# Mutating a nanobody against a bacterial HEPN domain-containing protein

The target is a bacterial HEPN domain-containing protein: MDNKVEYWFSIADYDFETAKAMLETKRYLYVGFMCHQTIEKALKAIIARDCADGELPPKTHDLTKLSIRAKLIDIMSDEQQDFIEELNPLNIEARYPEYKERIAQTLDSEVGQTLIKRTEGLLCWIKEQL

The starting nanobody, numbered sequentially along its chain: QVQLQESGGGLVQAGGSLRLSCAASERDPLTTQMGWFRQGPGKEREFAAAIRLIRGSTYYADSVKGRFTISRDNDKNTVYLQMNSLKPDDTAVYYCAAAFLAFLLYYRSTERYAYWGQGTQVTVSS

A model of the two together, with the target as the first chain:
């Protein structure tokens, strides 16, 4: 139990550090992506707490669905739920290049810094729900 | 590209009501917020109201709070602005706008809206 949760949080933390590295190198598209991945893995850590041995968290990348599955949606603030909505489109892994270009056009240093700050706050809050 | 078409403007006496509509030409899942801006005679374009399309969260300029209500019908790709208790100062061209990747802290900023309608005139006589 604790080992599965620790594993998922450890890779969430790794992705958060990657987001900060992308900000430093002005790779704002990947700041957004890594912020999304940070929260996805943090939510999967909470879900893993209740999983049977050998069972994996859902494979979905939808942070709203994961928040519901983690039983956190009803205690999230309106701001936290709006932030989940803002992060969902930043999962660019399955997106065509045209969408990636559109996303990249909206992201700059100021938005990237804000994403990092809000991601850190939500990550810490999710960890407190253990 | 998303195209926006406003309707519902017109002439109304002070204290009256109008309902504006803004139809979007297509559903774009990355267009997550719509808003209304207005530009009065000799004034800069200013924020009036915005709505986040997924959760329906709403935001208003102080000058219209309590009098204007923004809403959406996602099935019709349409947002509405119900304007009650209209004042002569509400006279303006009202523009519908849509934001690609709407970020919460920037709903008042025109530069964060990628798509704009042609505008509809609202005139409030005394």
């Amino acid at each position: 139990m604790d080992n599965k949760v620790e594993y998922w949080f450890s890779i969430a933390d790794y992705d958060f550090e990657t987001a900060k590295a992308m900000l430093e190198t002005k790779r704002y598209l990947y700041v957004g992506f890594m912020c999304h991945q940070t929260i996805e893995k943090a939510l999967k850590a909470i879900i893993a707490r209740d999983c049977a041995d050998g069972e994996l968290p859902p494979k979905t990348h939808d942070l709203t669905k994961l928040s519901i599955r983690a039983k956190l949606i009803d205690i999230m603030s309106d701001e936290q739920q709006d932030f989940i909505e803002e992060l969902n489109p930043l999962n660019i892994e399955a997106r065509y290049p045209e969408y990636k270009e559109r996303i990249a056009q909206t992201l700059d240093s100021e938005v990237g810094q804000t994403l990092i700050k809000r991601t850190e706050g939500l990550l810490c809050w999710i960890k407190e729900q253990l | 590209q998303v195209q926006l078409q406003e309707s519902g403007g017109g002439l109304v006496q002070a204290g009256g009501s109008l309902r504006l509509s803004c139809a979007a030409s297509e559903r774009d899942p990355l267009t997550t917020q719509m808003g209304w801006f207005r530009q009065g005679p000799g004034k800069e374009r200013e924020f009036a109201a915005a709505i986040r399309l997924i959760r329906g969260s709403t935001y208003y300029a102080d000058s219209v709070k309590g009098r204007f209500t923004i809403s959406r019908d996602n099935d019709k790709n349409t947002v509405y602005l119900q304007m009650n208790s209209l004042k002569p100062d509400d006279t303006a061209v009202y523009y519908c706008a849509a934001a690609f990747l709407a970020f919460l802290l920037y709903y008042r900023s025109t530069e964060r809206y990628a798509y704009w309608g042609q505008g509809t005139q609202v005139t409030v006589s005394s």

Every structure and binding effect described here is predicted by computation, not measured.

## L101V

Replacing L101 in CDR3 with valine leaves computed binding about the same. The leucine rests against the target's P89, I103 and T106, while the shorter valine still reaches P89 and I103. The T106 contact seems dispensable, and the starting sequence remains the baseline.

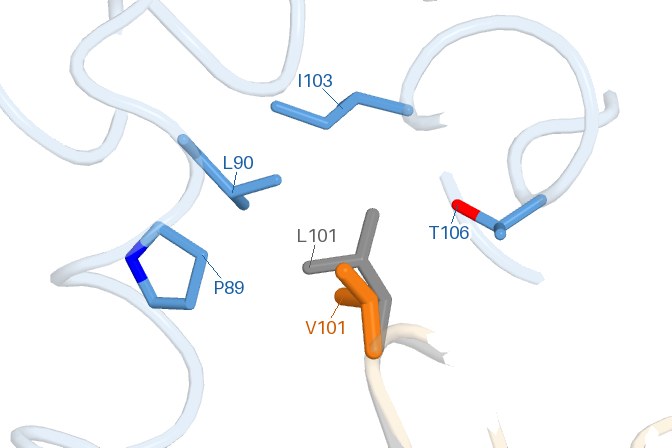
L101V, with the old side chain in gray, the new one in orange, and target residues P89, L90, I103 and T106 in blue. Here and below, any dashes link polar atoms that lie close in one sampled model; the discussion ignores those that don't recur across predictions.

## S109R

S109R, also in CDR3, is predicted to boost binding. The serine has no lasting contact with the target, whereas arginine is long enough to form a salt bridge with the target's E110. That added charge pair probably accounts for the gain, and R109 joins the baseline.

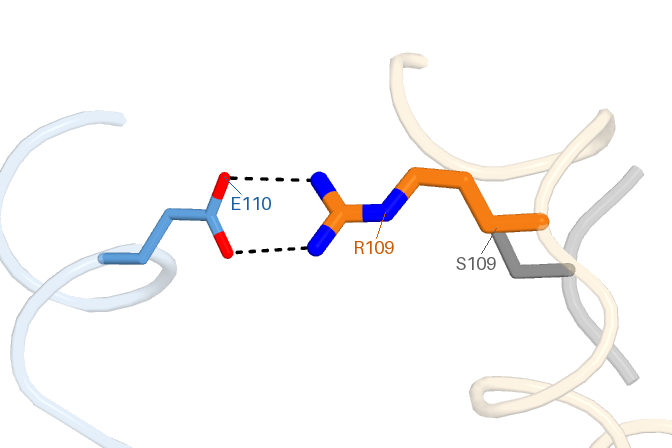
S109R beside the target's E110.

## Y106F

Computed binding goes up with Y106F in CDR3. The tyrosine lies against the target's E110 and V111 and hydrogen-bonds to T114 and the E110 backbone. Phenylalanine gives up those bonds but makes close contact with E110, V111 and T114, suggesting that the ring fits better without its hydroxyl. Elsewhere, binder L104 and L105 gain contact with target D82 and R118, respectively, while binder R52 loses its hold on E86. F106 is carried forward.

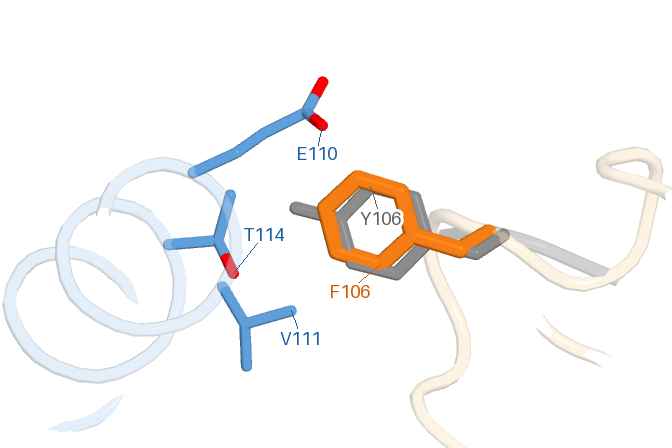
Y106F with target residues E110, V111 and T114.

## S57I

In CDR2, S57I is predicted to diminish binding sharply. The serine hydroxyl hydrogen-bonds to the target's D82, which isoleucine only grazes. Trading a small polar partner for a branched hydrocarbon beside a carboxylate is the likely cost, and the baseline keeps S57.

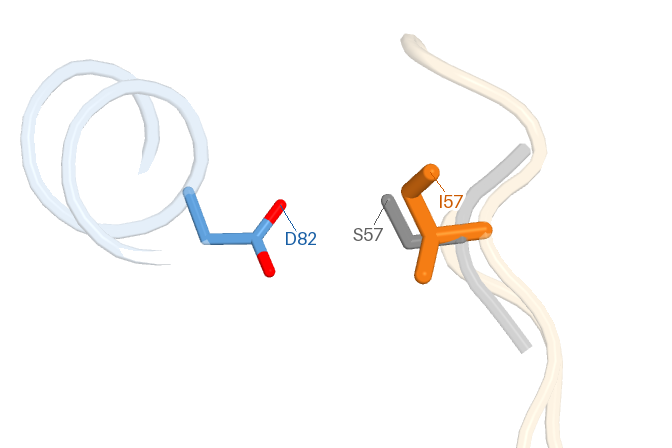
S57I next to the target's D82.

## L105D

The CDR3 mutation L105D raises computed binding. Leucine sits against the target's T114 and R118, and aspartate preserves those contacts while adding a salt bridge to R118. Matching this positive charge on an otherwise largely acidic surface appears to outweigh a lost hydrogen bond between binder Y59 and target D82. D105 enters the baseline alongside F106 and R109.

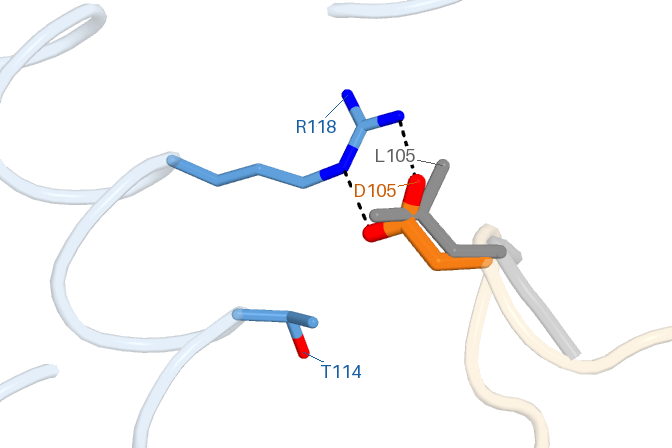
L105D with the target's T114 and R118.

## L104V

With L104V in CDR3, computed binding goes down. The backbone hydrogen bond to the target's E86 survives, but valine leans on E86 instead of reaching D82, F83 and R118 as leucine does. It is probably too short to fill that space. Binder R52 also loses its salt bridge to D82, and L104 stays.

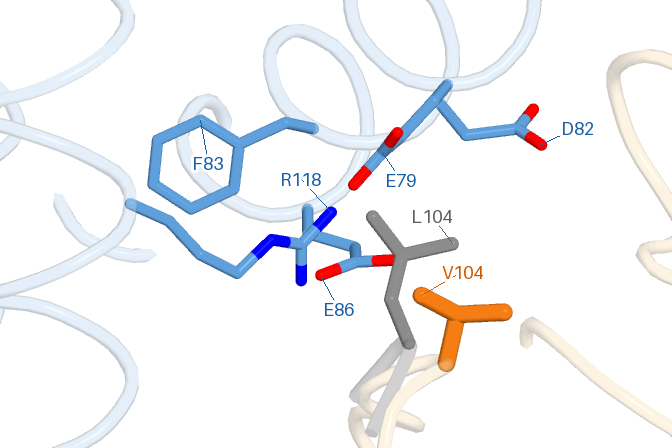
L104V among target residues E79, D82, F83, E86 and R118.

## R52M

R52M in CDR2 is predicted to diminish binding. The arginine forms salt bridges with the target's D82 and E85 and hydrogen-bonds to the D82 backbone. Methionine has much of the length but none of the charge, and merely brushes D82 and E86. This acidic patch seems to need a positive partner, so the baseline is better served by R52.

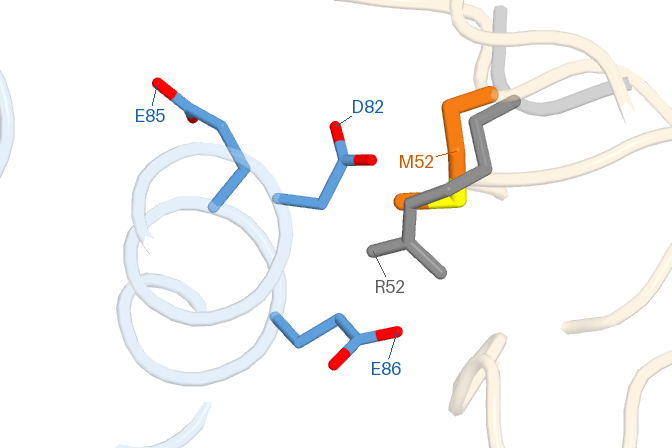
R52M facing the target's D82, E85 and E86.

## T31V

Predicted binding hardly moves with T31V in CDR1. Neither threonine nor the similarly shaped valine engages the target consistently, which may be why exchanging a hydroxyl for a methyl matters so little. The baseline is unchanged.

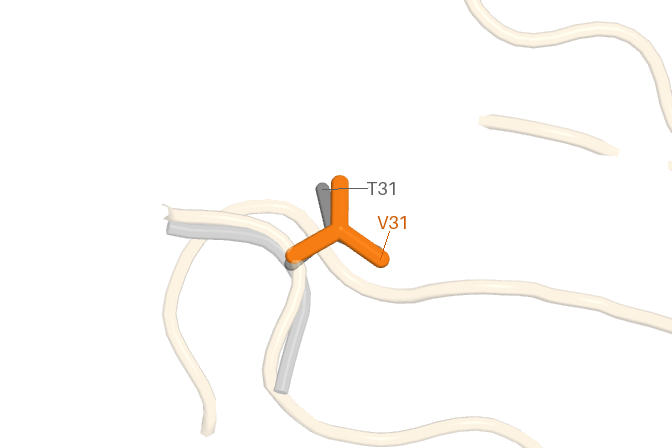
T31V, with no target residue near enough to be drawn.

## D28E

D28E, another CDR1 mutation, has no appreciable effect on computed binding. In the baseline, the aspartate only skims the target's Y99 and R102, while the longer glutamate makes a salt bridge with R102. The new pair brings no evident benefit, perhaps because desolvating and ordering flexible side chains offsets it. D28 is retained.

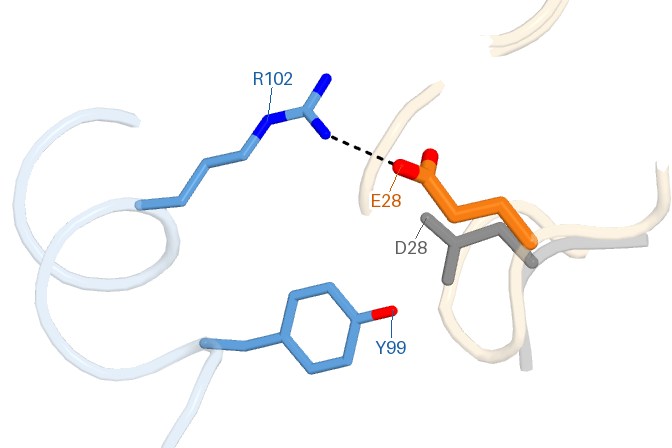
D28E near target residues Y99 and R102.

## F106L

Computed binding drops steeply with F106L in CDR3. Phenylalanine spans the target's E110, V111 and T114, but leucine keeps only E110. Hydrophobic character alone appears insufficient, and the broad, flat ring is probably what covers this stretch of helix. The mutation is not kept.

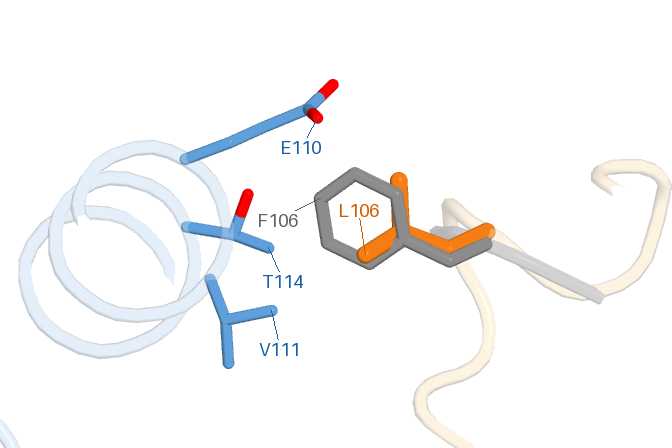
F106L against the target's E110, V111 and T114.

## F106H

Histidine at the same position is predicted to diminish binding greatly. Of phenylalanine's target contacts it retains only V111, and the neighboring binder residue D105 no longer rests on T114. Histidine is aromatic but smaller and more polar. Together with tyrosine and leucine, it points to a preference for a full-sized, nonpolar ring, and F106 stays.

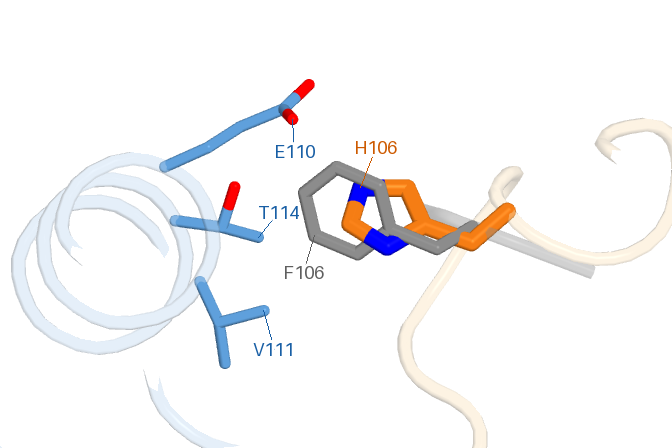
F106H alongside target residues E110, V111 and T114.

## A102I

A102I in CDR3 sends computed binding far down. Alanine and isoleucine both make only marginal contact with the target's E86, so their own contacts do not explain the result. On either side, however, binder L101 loses target I103 and binder F103 loses target T106, hinting that the extra bulk disturbs the loop. The baseline keeps alanine.

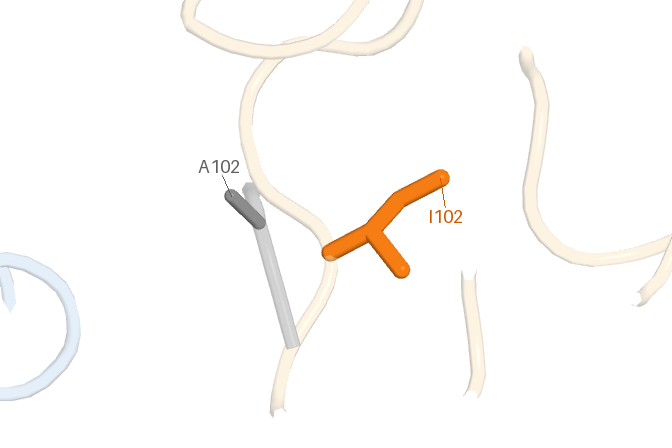
A102I, with no target residue close enough to appear.

## R112M

The CDR3 mutation R112M is predicted to diminish binding severely. Arginine forms salt bridges with the target's D108 and E110 and donates a hydrogen bond to the T106 backbone. Methionine replaces none of these and only glances off T106 and V111. The charged guanidinium group seems to be what counts, and R112 remains.

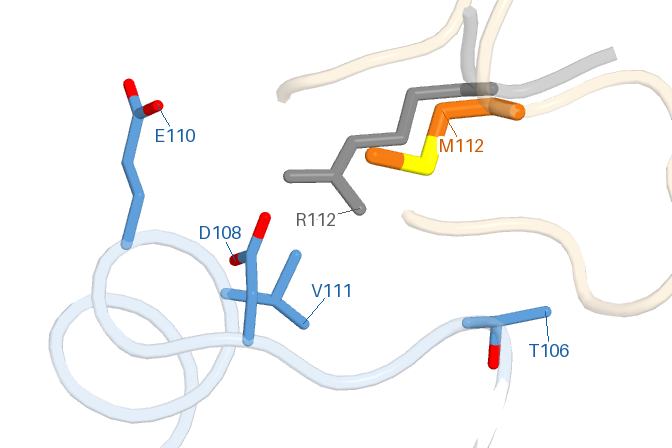
R112M with the target's T106, D108, E110 and V111.

## L101G

Computed binding goes down when L101 becomes glycine. The CDR3 contacts with the target's P89 and I103 vanish, leaving only faint contact with E86 and T106. Valine keeps P89 and I103 and is tolerated in the starting design, so covering that hydrophobic patch looks like the job of this position. Glycine may also loosen the loop. L101 is kept.

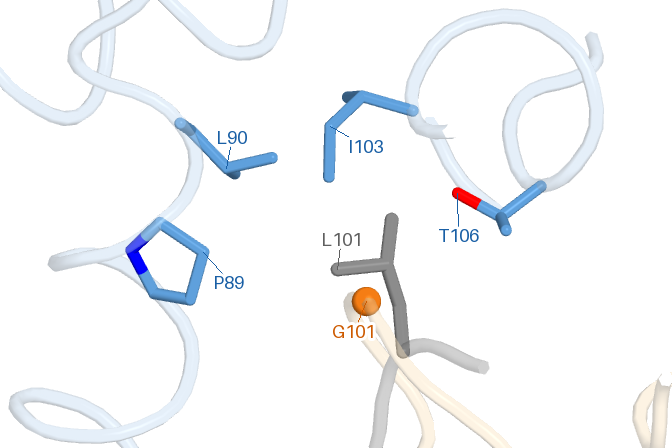
L101G beside target residues P89, L90, I103 and T106.

## L104W

L104W lowers predicted binding. Tryptophan maintains the CDR3 backbone hydrogen bond to the target's E86 and still meets R118, but it loses leucine's contacts with D82 and F83. Since a smaller and a larger side chain both fare worse, the site probably selects for leucine's size and shape. The baseline stands.

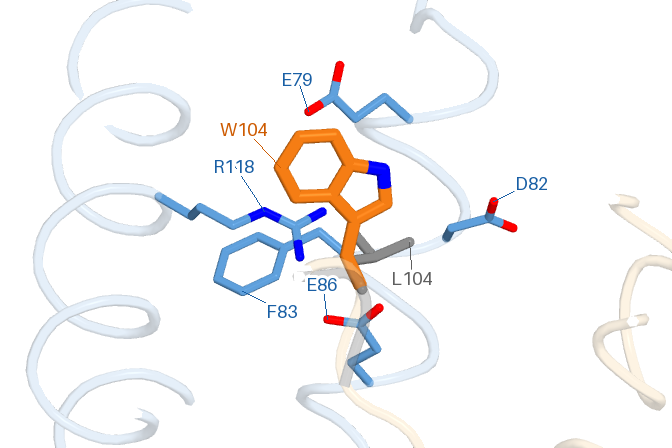
L104W amid the target's E79, D82, F83, E86 and R118.

## R112G

With R112G, computed binding falls a long way. Glycine has no persistent target contact, so CDR3 loses this position's salt bridges to D108 and E110 and its hydrogen bond to the T106 backbone. Methionine and glycine differ greatly in size yet both are very costly, which implicates the missing polar interactions. R112 again stays.

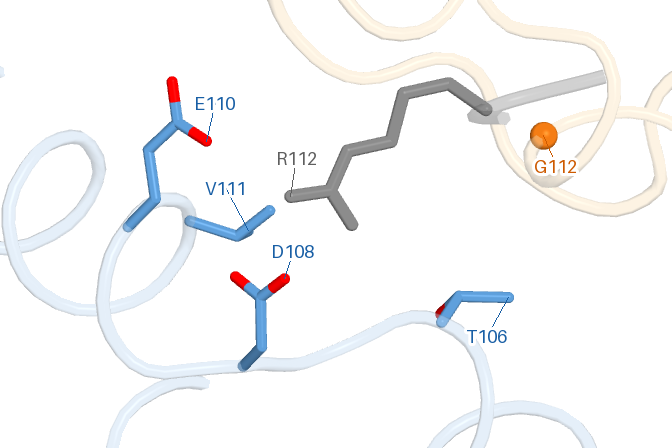
R112G near target residues T106, D108, E110 and V111.

## I54A

Trimming I54 in CDR2 to alanine leaves predicted binding essentially level. Isoleucine lies against the target's E85, which alanine scarcely reaches, so that contact seems to contribute little. Binder R52 also loses its bonds to target D82 without an evident penalty, a caution against reading too much into any single modelled contact. The baseline retains I54.

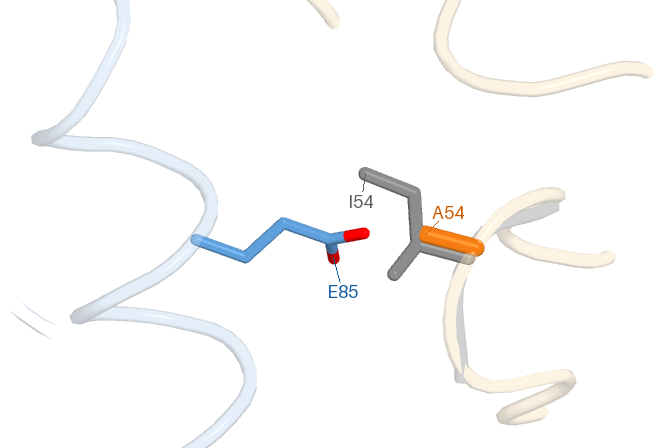
I54A next to the target's E85.

## L105D, Y106F and S109R together

The best design carries L105D, Y106F and S109R. Its computed binding is far above that of the starting nanobody, and its interface is predicted with confidence.

Its sequence is: QVQLQESGGGLVQAGGSLRLSCAASERDPLTTQMGWFRQGPGKEREFAAAIRLIRGSTYYADSVKGRFTISRDNDKNTVYLQMNSLKPDDTAVYYCAAAFLAFLDFYRRTERYAYWGQGTQVTVSS

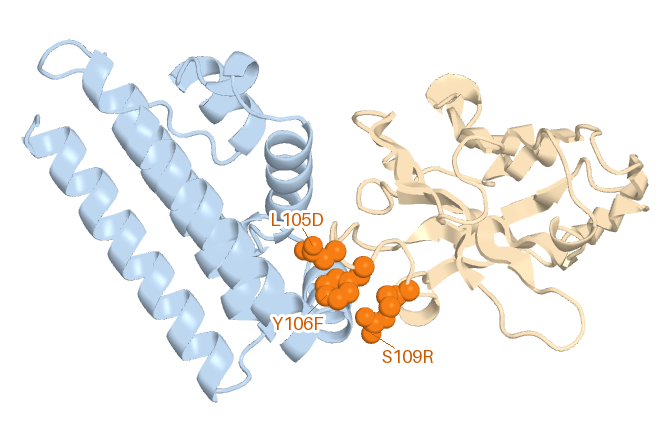
The whole final complex, with the target in pale blue, the binder in pale orange, and the side chains changed by L105D, Y106F and S109R as orange spheres.

The predictions favor a binder that matches the target's charges locally. In CDR2, that means R52 facing target D82 and E85, with a small hydrogen-bond donor, S57, beside D82. In CDR3, it means R112 against target D108 and E110, R109 against E110, and the acidic D105 against R118.

Between those charge pairs, the predictions favor closely fitted nonpolar side chains in CDR3. Position 101 takes leucine or valine over target P89 and I103, position 104 prefers leucine against D82, F83 and R118, and position 106 prefers phenylalanine across E110, V111 and T114. Binder L30, R55, F100, F103 and Y115 also contact the target, but no design tests them. The mutations tried at binder positions 28, 31 and 54 make little difference.

The changes most worth avoiding, by these predictions, are removing the arginine at binder position 112, replacing the phenyl ring at 106 with a smaller side chain, and putting a bulky hydrophobic residue in place of S57 or A102. Neutralizing R52, resizing L104 or stripping the side chain from L101 carries a smaller but clear predicted cost.